# Fitting a helical minibinder to a Nudix hydrolase surface

A surface that mixes charged side chains, exposed backbone and small hydrophobic patches poses a problem: a binder must cover the nonpolar atoms while compensating the polar groups that it removes from water. Here the surface belonged to a Nudix hydrolase domain-containing protein from Colletotrichum, and its partner was a 71-residue minibinder. All structures and binding outcomes were computed, and none was measured in an assay.

Target sequence: MAPSALPEEPQMFITSCGTVTVDLNARRVLLVYNKRHRIHQLPKGRKNIGEDLLAAALRETREETGVVVTPIPLQIRTRATPADAPPGAPDITEETDSTEPVAVCHYPDPNSGAMKMVFYFVVEGRSGLAPNGWTGEDRSKFDIIWVDFAEAADKLAFKEDGMVVTKALEDLRVSGYDA

Starting binder: GPEEVLEELKEDIESMKTSDDFENLFPKFSRALEYIEEYGNEEQKEQFDELHDEYVRILYEHKREEKRRAQ

Backbone model:
């Protein structure tokens, strides 16, 4: 579908941020189990007003799971521009040590109908540590599970979430991590 | 009402079981979950729980079937 040329007012779109969180030593991906919908999904939630996208992804992951995470530097191809790009620079940048999003999903929010965008980042966490920053409200809504790299995409209910995980693991592998 | 919502969901699930071409029903179930939780009686909530479990089972089955066809 071609994107609309007409502008959307702020109440008609939702900006959300999420993560593919990996434990590189254990070779596991962090998923959440949504108790109400009875499905596994990636940690994600709405950005706060004035919050950077990466900051929102890190905060939402910590709040929903109690896992403290840090971005993993990656080799990626992006249409984001280097700040110092000269005239005639390529339209696609091969960025090393990148913490840009690896994927974006968009779909209508089921309740409001607003167009929802979810920007995903690849981040590192440690399985087996005590929860740190897991809010009581989110603990009532979600359980967490660490799933082997090979099984994570299949565990996720939505095809698109599984594709995000597959893309993230490929980016990790291309970047030299043991994924 | 709740009865009509539940009957429609039941029909949607049966359609999913018999179609090679199927509809993404997640938004409909998400809205129905909230509606039945607020307006449904205990029997209707139990009926929704059963339909919800069936929907989730079919959702994962369709995902597995798509993966097989892509190989």
């Amino acid at each position: 579908m071609a994107p609309s040329a007409l502008p959307e007012e702020p109440q008609m779109f939702i900006t959300s941020c999420g993560t593919v969180t990996v434990d590189l030593n254990a070779r596991r991906v962090l998923l959440v189990y949504n108790k109400r919908h009875r499905i596994h999904q990636l940690p994600k939630g709405r950005k706060n007003i004035g919050e950077d996208l990466l900051a929102a992804a890190l905060r939402e992951t910590r709040e929903e799971t109690g896992v403290v995470v840090t971005p993993i530097p990656l080799q990626i191809r992006t249409r984001a521009t280097p700040a110092d790009a000269p005239p005639g620079a390529p339209d696609i940048t091969e960025e090393t040590d990148s913490t840009e999003p690896v994927a974006v999903c968009h779909y209508p929010d089921p309740n409001s109908g607003a167009m929802k965008m979810v920007f995903y980042f690849v981040v590192e966490g440690r399985s087996g540590l005590a929860p740190n920053g897991w809010t009581g409200e989110d603990r009532s809504k979600f359980d967490i599970i660490w799933v082997d790299f090979a099984e994570a995409a299949d565990k996720l209910a939505f095809k698109e979430d599984g594709m995000v995980v597959t893309k993230a693991l490929e980016d990790l592998r291309v970047s030299g991590y043991d994924a | 009402g709740p009865e009509e919502v539940l009957e429609e969901l039941k029909e949607d699930i049966e359609s999913m079981k018999t179609s090679d071409d199927f509809e993404n029903l997640f938004p409909k179930f998400s809205r129905a979950l909230e509606y039945i939780e607020e307006y449904g009686n205990e029997e209707q909530k139990e009926q929704f729980d059963e339909l919800h479990d069936e929907y989730v089972r079919i959702l994962y089955e369709h995902k597995r079937e798509e993966k097989r066809r892509a190989q």

In the starting model, binder helix 2 lay against target R36, H37, I39, P110, N111 and F158. Helix 3 reached target H37 to H40 and the stretch from A153 to K159. Each mutant was made from, and compared with, the best design so far, called the baseline.

## 1. E34→D

Binder E34, on helix 2, formed a hydrogen bond to target N111. With aspartate in its place, predicted affinity rose above that of the starting design, and this mutant became the baseline.

D34 formed a salt bridge with target R36 instead. Elsewhere, binder S30, H52 and L59 gained contacts with target H37, R38 and F158, respectively. Exchanging a neutral partner for a charged one probably favored the shorter acid.

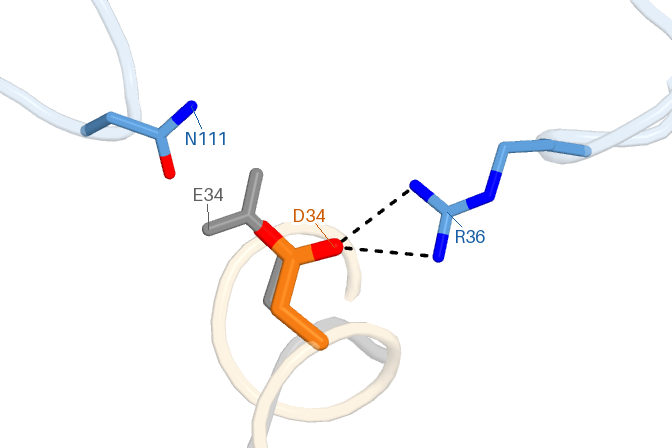
E34→D beside target R36 and N111, with the old side chain gray, the new one orange and target residues blue. Each close-up shows one of several predicted models, with close polar atoms joined by dashes; the description keeps to bonds found in a majority of the models.

## 2. Y60→D

On helix 3, binder Y60 hydrogen-bonded to the backbone of target H40, K155 and A157 and rested against K155 through A157. Its replacement brought a large loss of predicted affinity.

The mutant could not be placed reliably on the target. Aspartate presumably lacked both the reach of the tyrosine hydroxyl and the packing surface of its ring.

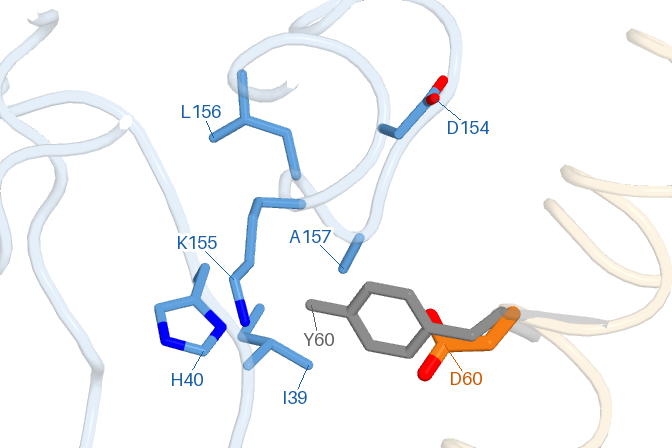
Y60→D with target I39, H40 and D154 through A157.

## 3. P27→W + L59→V

Binder P27 on helix 2 touched target P110, while L59 on helix 3 touched target A157 and F158. Next to the baseline, the double mutant was predicted to bind less well.

W27 still met target P110, but the shorter V59 reached only A157. Binder R31 and Y60 lost hydrogen bonds to the backbone of target P110 and H40, respectively. Either added bulk or shortened reach could have been responsible.

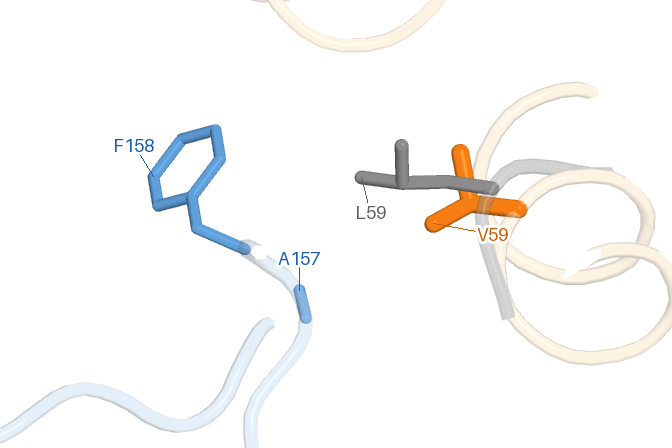
L59→V beside target A157 and F158.

## 4. E23→K

Binder E23, on helix 2, lay against target F158 and near the like charge of target E160. The lysine mutant's predicted affinity sank below the baseline.

K23 kept the F158 contact and formed a salt bridge with target E160, so the contacts did not explain the decline. An apparent repulsion had become an attraction without any net benefit.

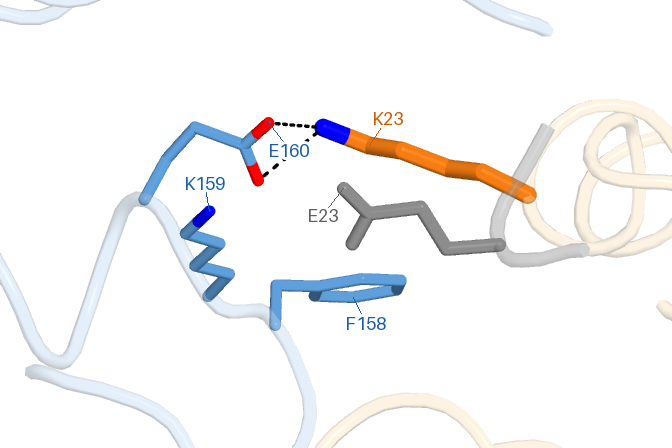
E23→K near target F158, K159 and E160.

## 5. V56→T + E66→H

Along helix 3, binder V56 contacted target I39, and E66 formed a salt bridge with target K159. Together, the replacements produced a large drop in computed affinity.

T56 only grazed target H37, R38 and I39, and H66 scarcely reached K159. A hydroxyl beside a hydrophobic patch and a missing ion pair were both plausible costs, but their effects could not be separated.

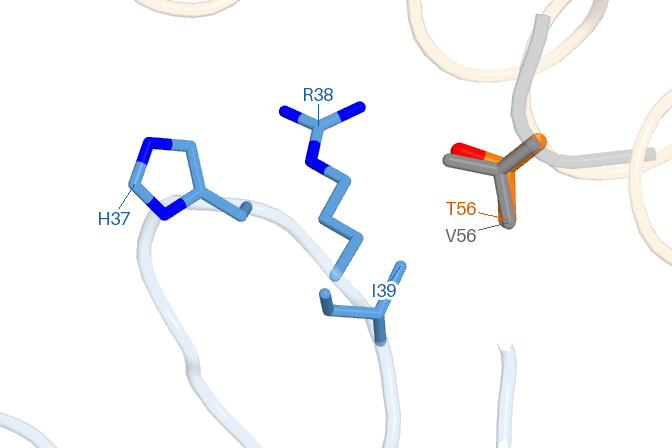
V56→T with target H37, R38 and I39.

## 6. D49→W

Binder D49, on helix 3, held target R38 through a salt bridge and a hydrogen bond from its own backbone. Compared with the baseline, the tryptophan mutant was predicted to bind far more weakly.

No dependable binding arrangement emerged. The indole could not replace the negative charge, and its bulk may also have kept the arginine from the binder's backbone.

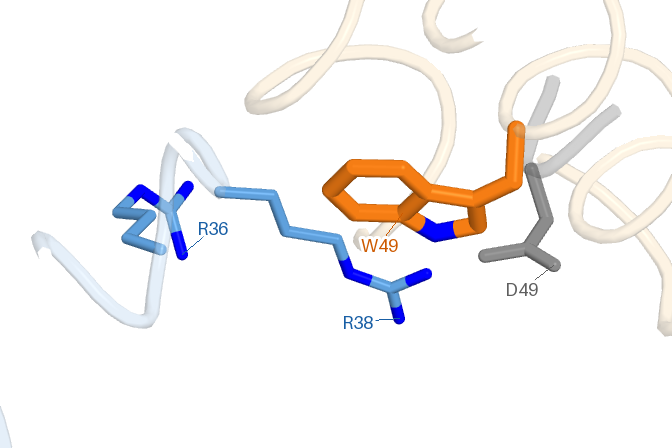
D49→W beside target R36 and R38.

## 7. F26→Y + K63→H

Binder F26 on helix 2 nestled among target H37, I39 and F158. K63 on helix 3 hydrogen-bonded to the backbone of target A153 and L156 and touched D154, L156 and A157. The mutant's modelled affinity fell far below the baseline.

Y26 retained the same neighbors. H63 kept the bond to target L156, lost that to A153, and touched D154 and K159. Burial of the tyrosine hydroxyl or a poor histidine fit might have mattered, but neither was tested alone.

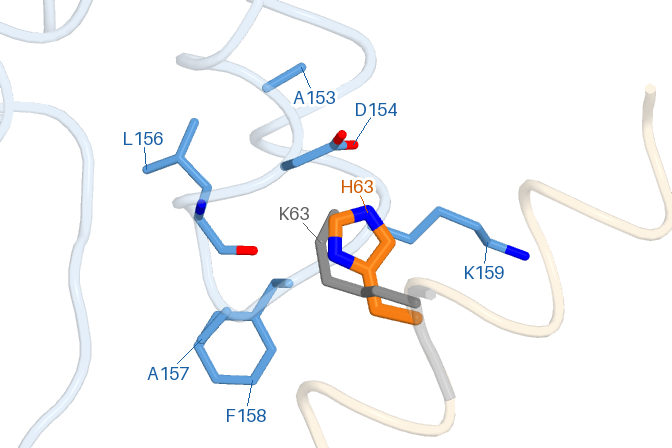
K63→H with target A153, D154 and L156 through K159.

## 8. E23→D + R31→K

On helix 2, binder E23 touched target F158, and R31 donated a hydrogen bond to the backbone of target P110. These charge-preserving replacements gave a loss of predicted affinity.

D23 left target F158 yet remained near E160, while K31 merely brushed P110 and N111. Binder L59 and K63 also lost packing against target F158 and A157, respectively. Side-chain length and shape apparently mattered at one or both replaced positions.

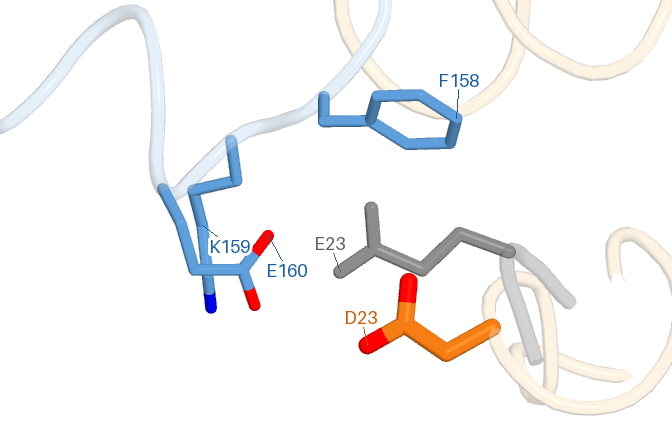
E23→D near target F158, K159 and E160.

## 9. E37→I

Binder E37, on helix 2, formed a salt bridge with target R36. Relative to the baseline, the isoleucine mutant was expected to bind much less tightly.

I37 hardly reached the arginine, and binder H52 lost its contact with target R38. The result suggested that nearby binder D34 could not make up for the missing carboxylate.

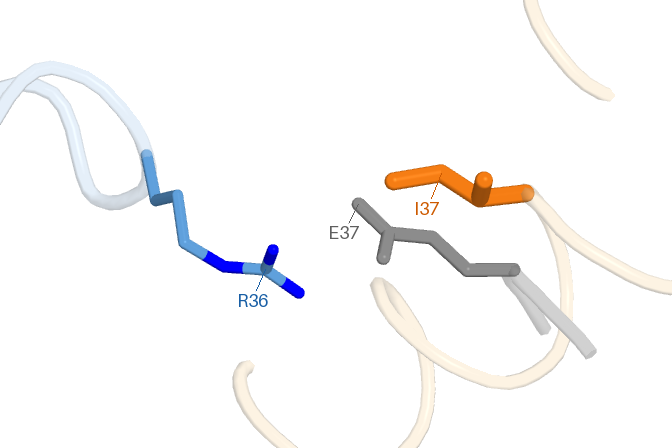
E37→I beside target R36.

## 10. L33→F

Binder L33, a turn from E37 on helix 2, leaned against target R36. With phenylalanine here, predicted affinity dropped below the baseline.

F33 still touched the arginine, but the salt bridge from binder E37 disappeared, as did hydrogen bonds from S30 to target H37 and from R31 to target P110. The larger ring probably shifted the helix away from these partners.

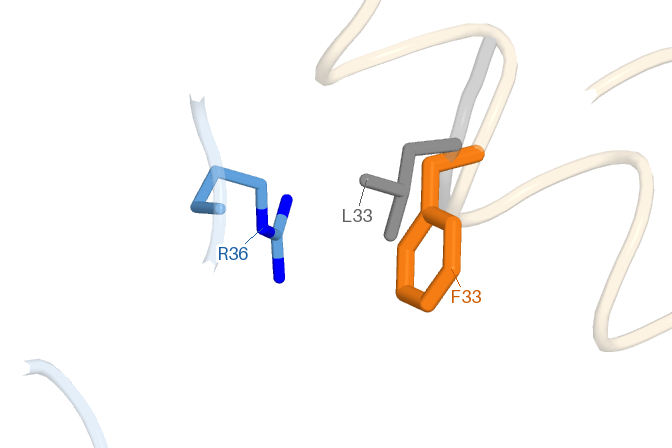
L33→F beside target R36, with the old binder laid onto the new pose.

## 11. F26→A + V56→L

Binder F26 and V56 approached target I39 from different helices, with F26 also touching target H37 and F158. The paired replacements led to a steep loss of predicted affinity.

The mutant's position on the target was uncertain. Removing the ring may have left a gap that leucine could not fill, although crowding by L56 itself could not be excluded.

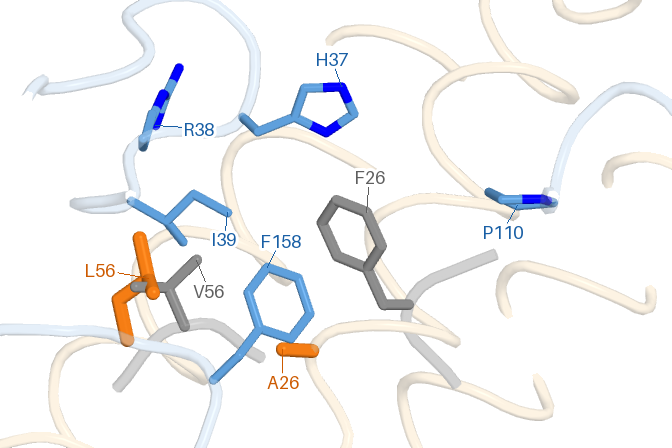
F26→A + V56→L with target H37, R38, I39, P110 and F158.

## 12. E37→Y

Tyrosine replaced binder E37, a salt-bridge partner of target R36. Against the baseline, this mutant bound far worse in the prediction.

Y37 made no persistent target contact. Binder D49 gained packing against target R38, while L59 lost target F158. Since neither isoleucine nor tyrosine could stand in for glutamate, its negative charge was probably the important feature.

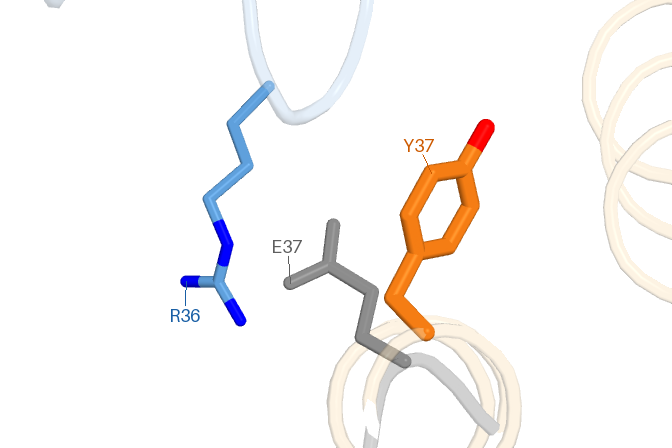
E37→Y beside target R36.

## 13. K63→I

Binder K63 lay along target D154, L156 and A157 and hydrogen-bonded to the backbone of A153 and L156. The isoleucine mutant's predicted affinity climbed above the baseline, and the replacement was carried forward with E34→D.

I63 made only glancing contact. Binder D20 gained a salt bridge with target K159, and V56 switched from target I39 to R38, while R31 and L59 lost their contacts with target P110 and F158. A resettling of the interface may have helped, but the local contacts did not explain the gain.

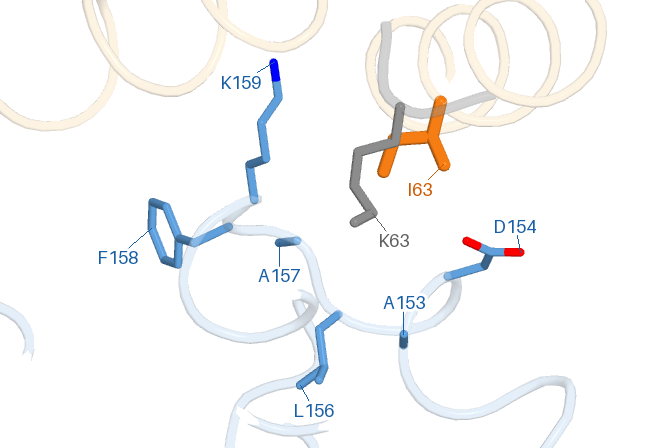
K63→I with target A153, D154 and L156 through K159.

## 14. E11→R + I63→K

Binder E11, on helix 1, had no lasting contact with the target, and I63 only skimmed target D154, L156 and A157. The double replacement yielded a gain in predicted affinity and became the baseline.

The restored K63 touched target D154 and hydrogen-bonded to the L156 backbone, whereas R11 found no stable target partner. This design differed from mutant 1 only by E11→R, which pointed to a benefit from the arginine. Any such effect was presumably indirect, perhaps through overall charge or helix stability.

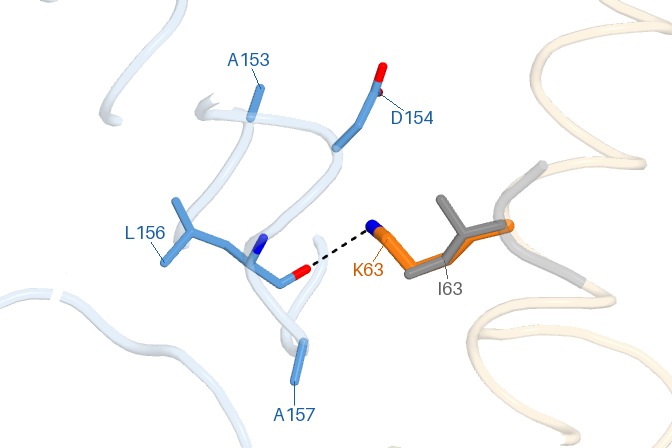
I63→K with target A153, D154, L156 and A157.

## 15. L33→D

Aspartate replaced binder L33, which rested against target R36. Next to the baseline, the mutant was predicted to bind far less well.

D33 scarcely met the arginine despite its opposite charge. Binder V56 and Y60 gained contacts, but F22 lost target A157 and F158, and E23 lost its hydrogen bond to the backbone of target K159. Together with L33→F, this suggested a preference for a moderately sized nonpolar side chain.

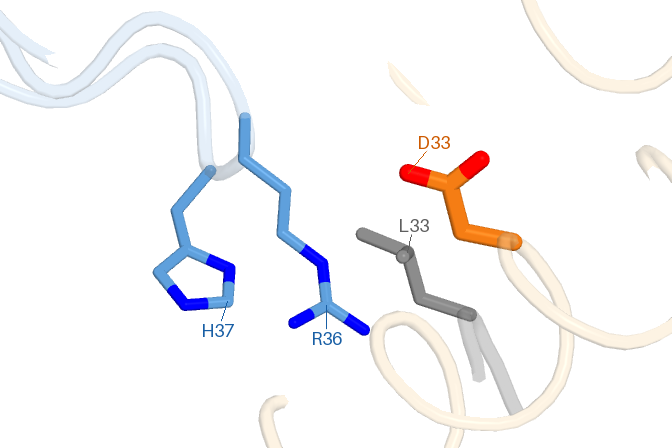
L33→D beside target R36 and H37.

## 16. F26→S

Serine replaced binder F26, whose ring sat among target H37, I39 and F158. Computed affinity sank far below the baseline.

The mutant had no well-defined placement on the target. Unlike the earlier paired changes, this replacement isolated position 26, and it implied that a small polar group could not substitute for the ring's hydrophobic surface.

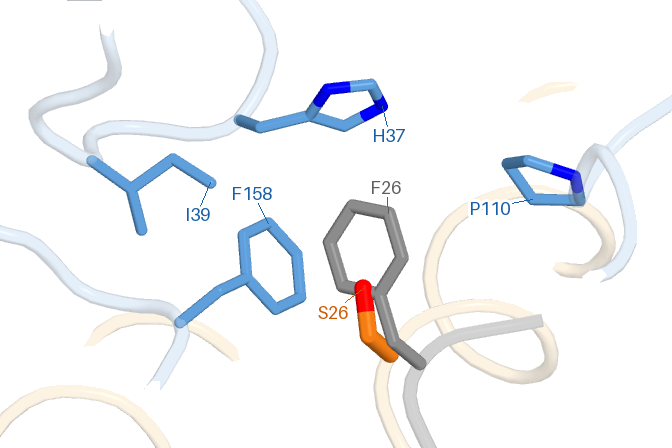
F26→S with target H37, I39, P110 and F158, the mutant laid onto the earlier design's pose.

## 17. F22→W

Binder F22, on helix 2, contacted target A157 and F158 in the baseline. Enlarging it to tryptophan caused a large loss of predicted affinity.

W22 retained only target F158. Binder D49 lost its backbone hydrogen bond to target R38, and Y60 shifted its packing from target K155 to A157, although R31 and K63 gained contacts. The indole probably disturbed the seating of both contacting helices.

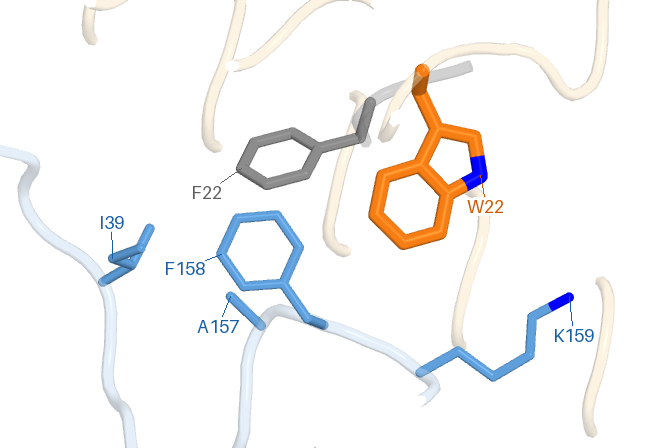
F22→W with target I39, A157, F158 and K159.

## The resulting design

The best design was mutant 14, which carried E11→R + E34→D relative to the start. It was predicted to bind far better than the starting binder, and its interface was modelled with confidence.

Final binder: GPEEVLEELKRDIESMKTSDDFENLFPKFSRALDYIEEYGNEEQKEQFDELHDEYVRILYEHKREEKRRAQ

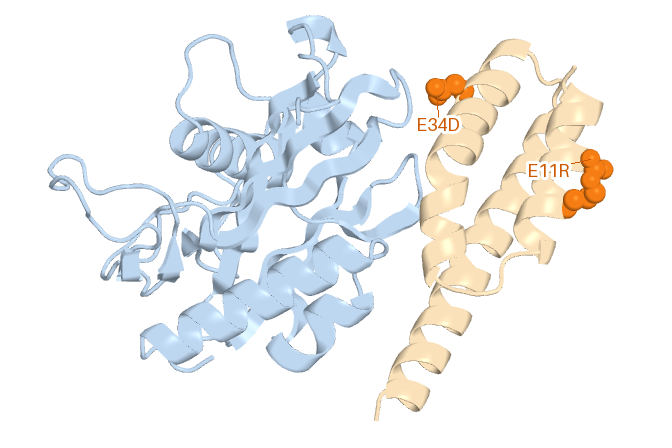
The whole final complex, with the target pale blue, the binder pale orange and side chains that differ from the start as orange spheres.

## What the target asked of a binder

The predictions favored acids facing the target's arginines: binder D34 and E37 at target R36, and D49 and the untested D53 at target R38. They also favored closely fitted nonpolar groups, with binder F26 among target H37, I39 and F158, F22 against target A157 and F158, and L33 along target R36. At binder position 60, they preferred a tyrosine that could both pack and reach the backbone around target K155.

Binder position 63 accepted lysine or isoleucine, position 23 did best as glutamate despite nearby target E160, and arginine appeared useful at position 11, outside the interface. The predictions argued against removing the acids at binder positions 37 and 49, exchanging the rings at 26 and 60 for small polar groups, enlarging 22 or 33, or making 33 acidic.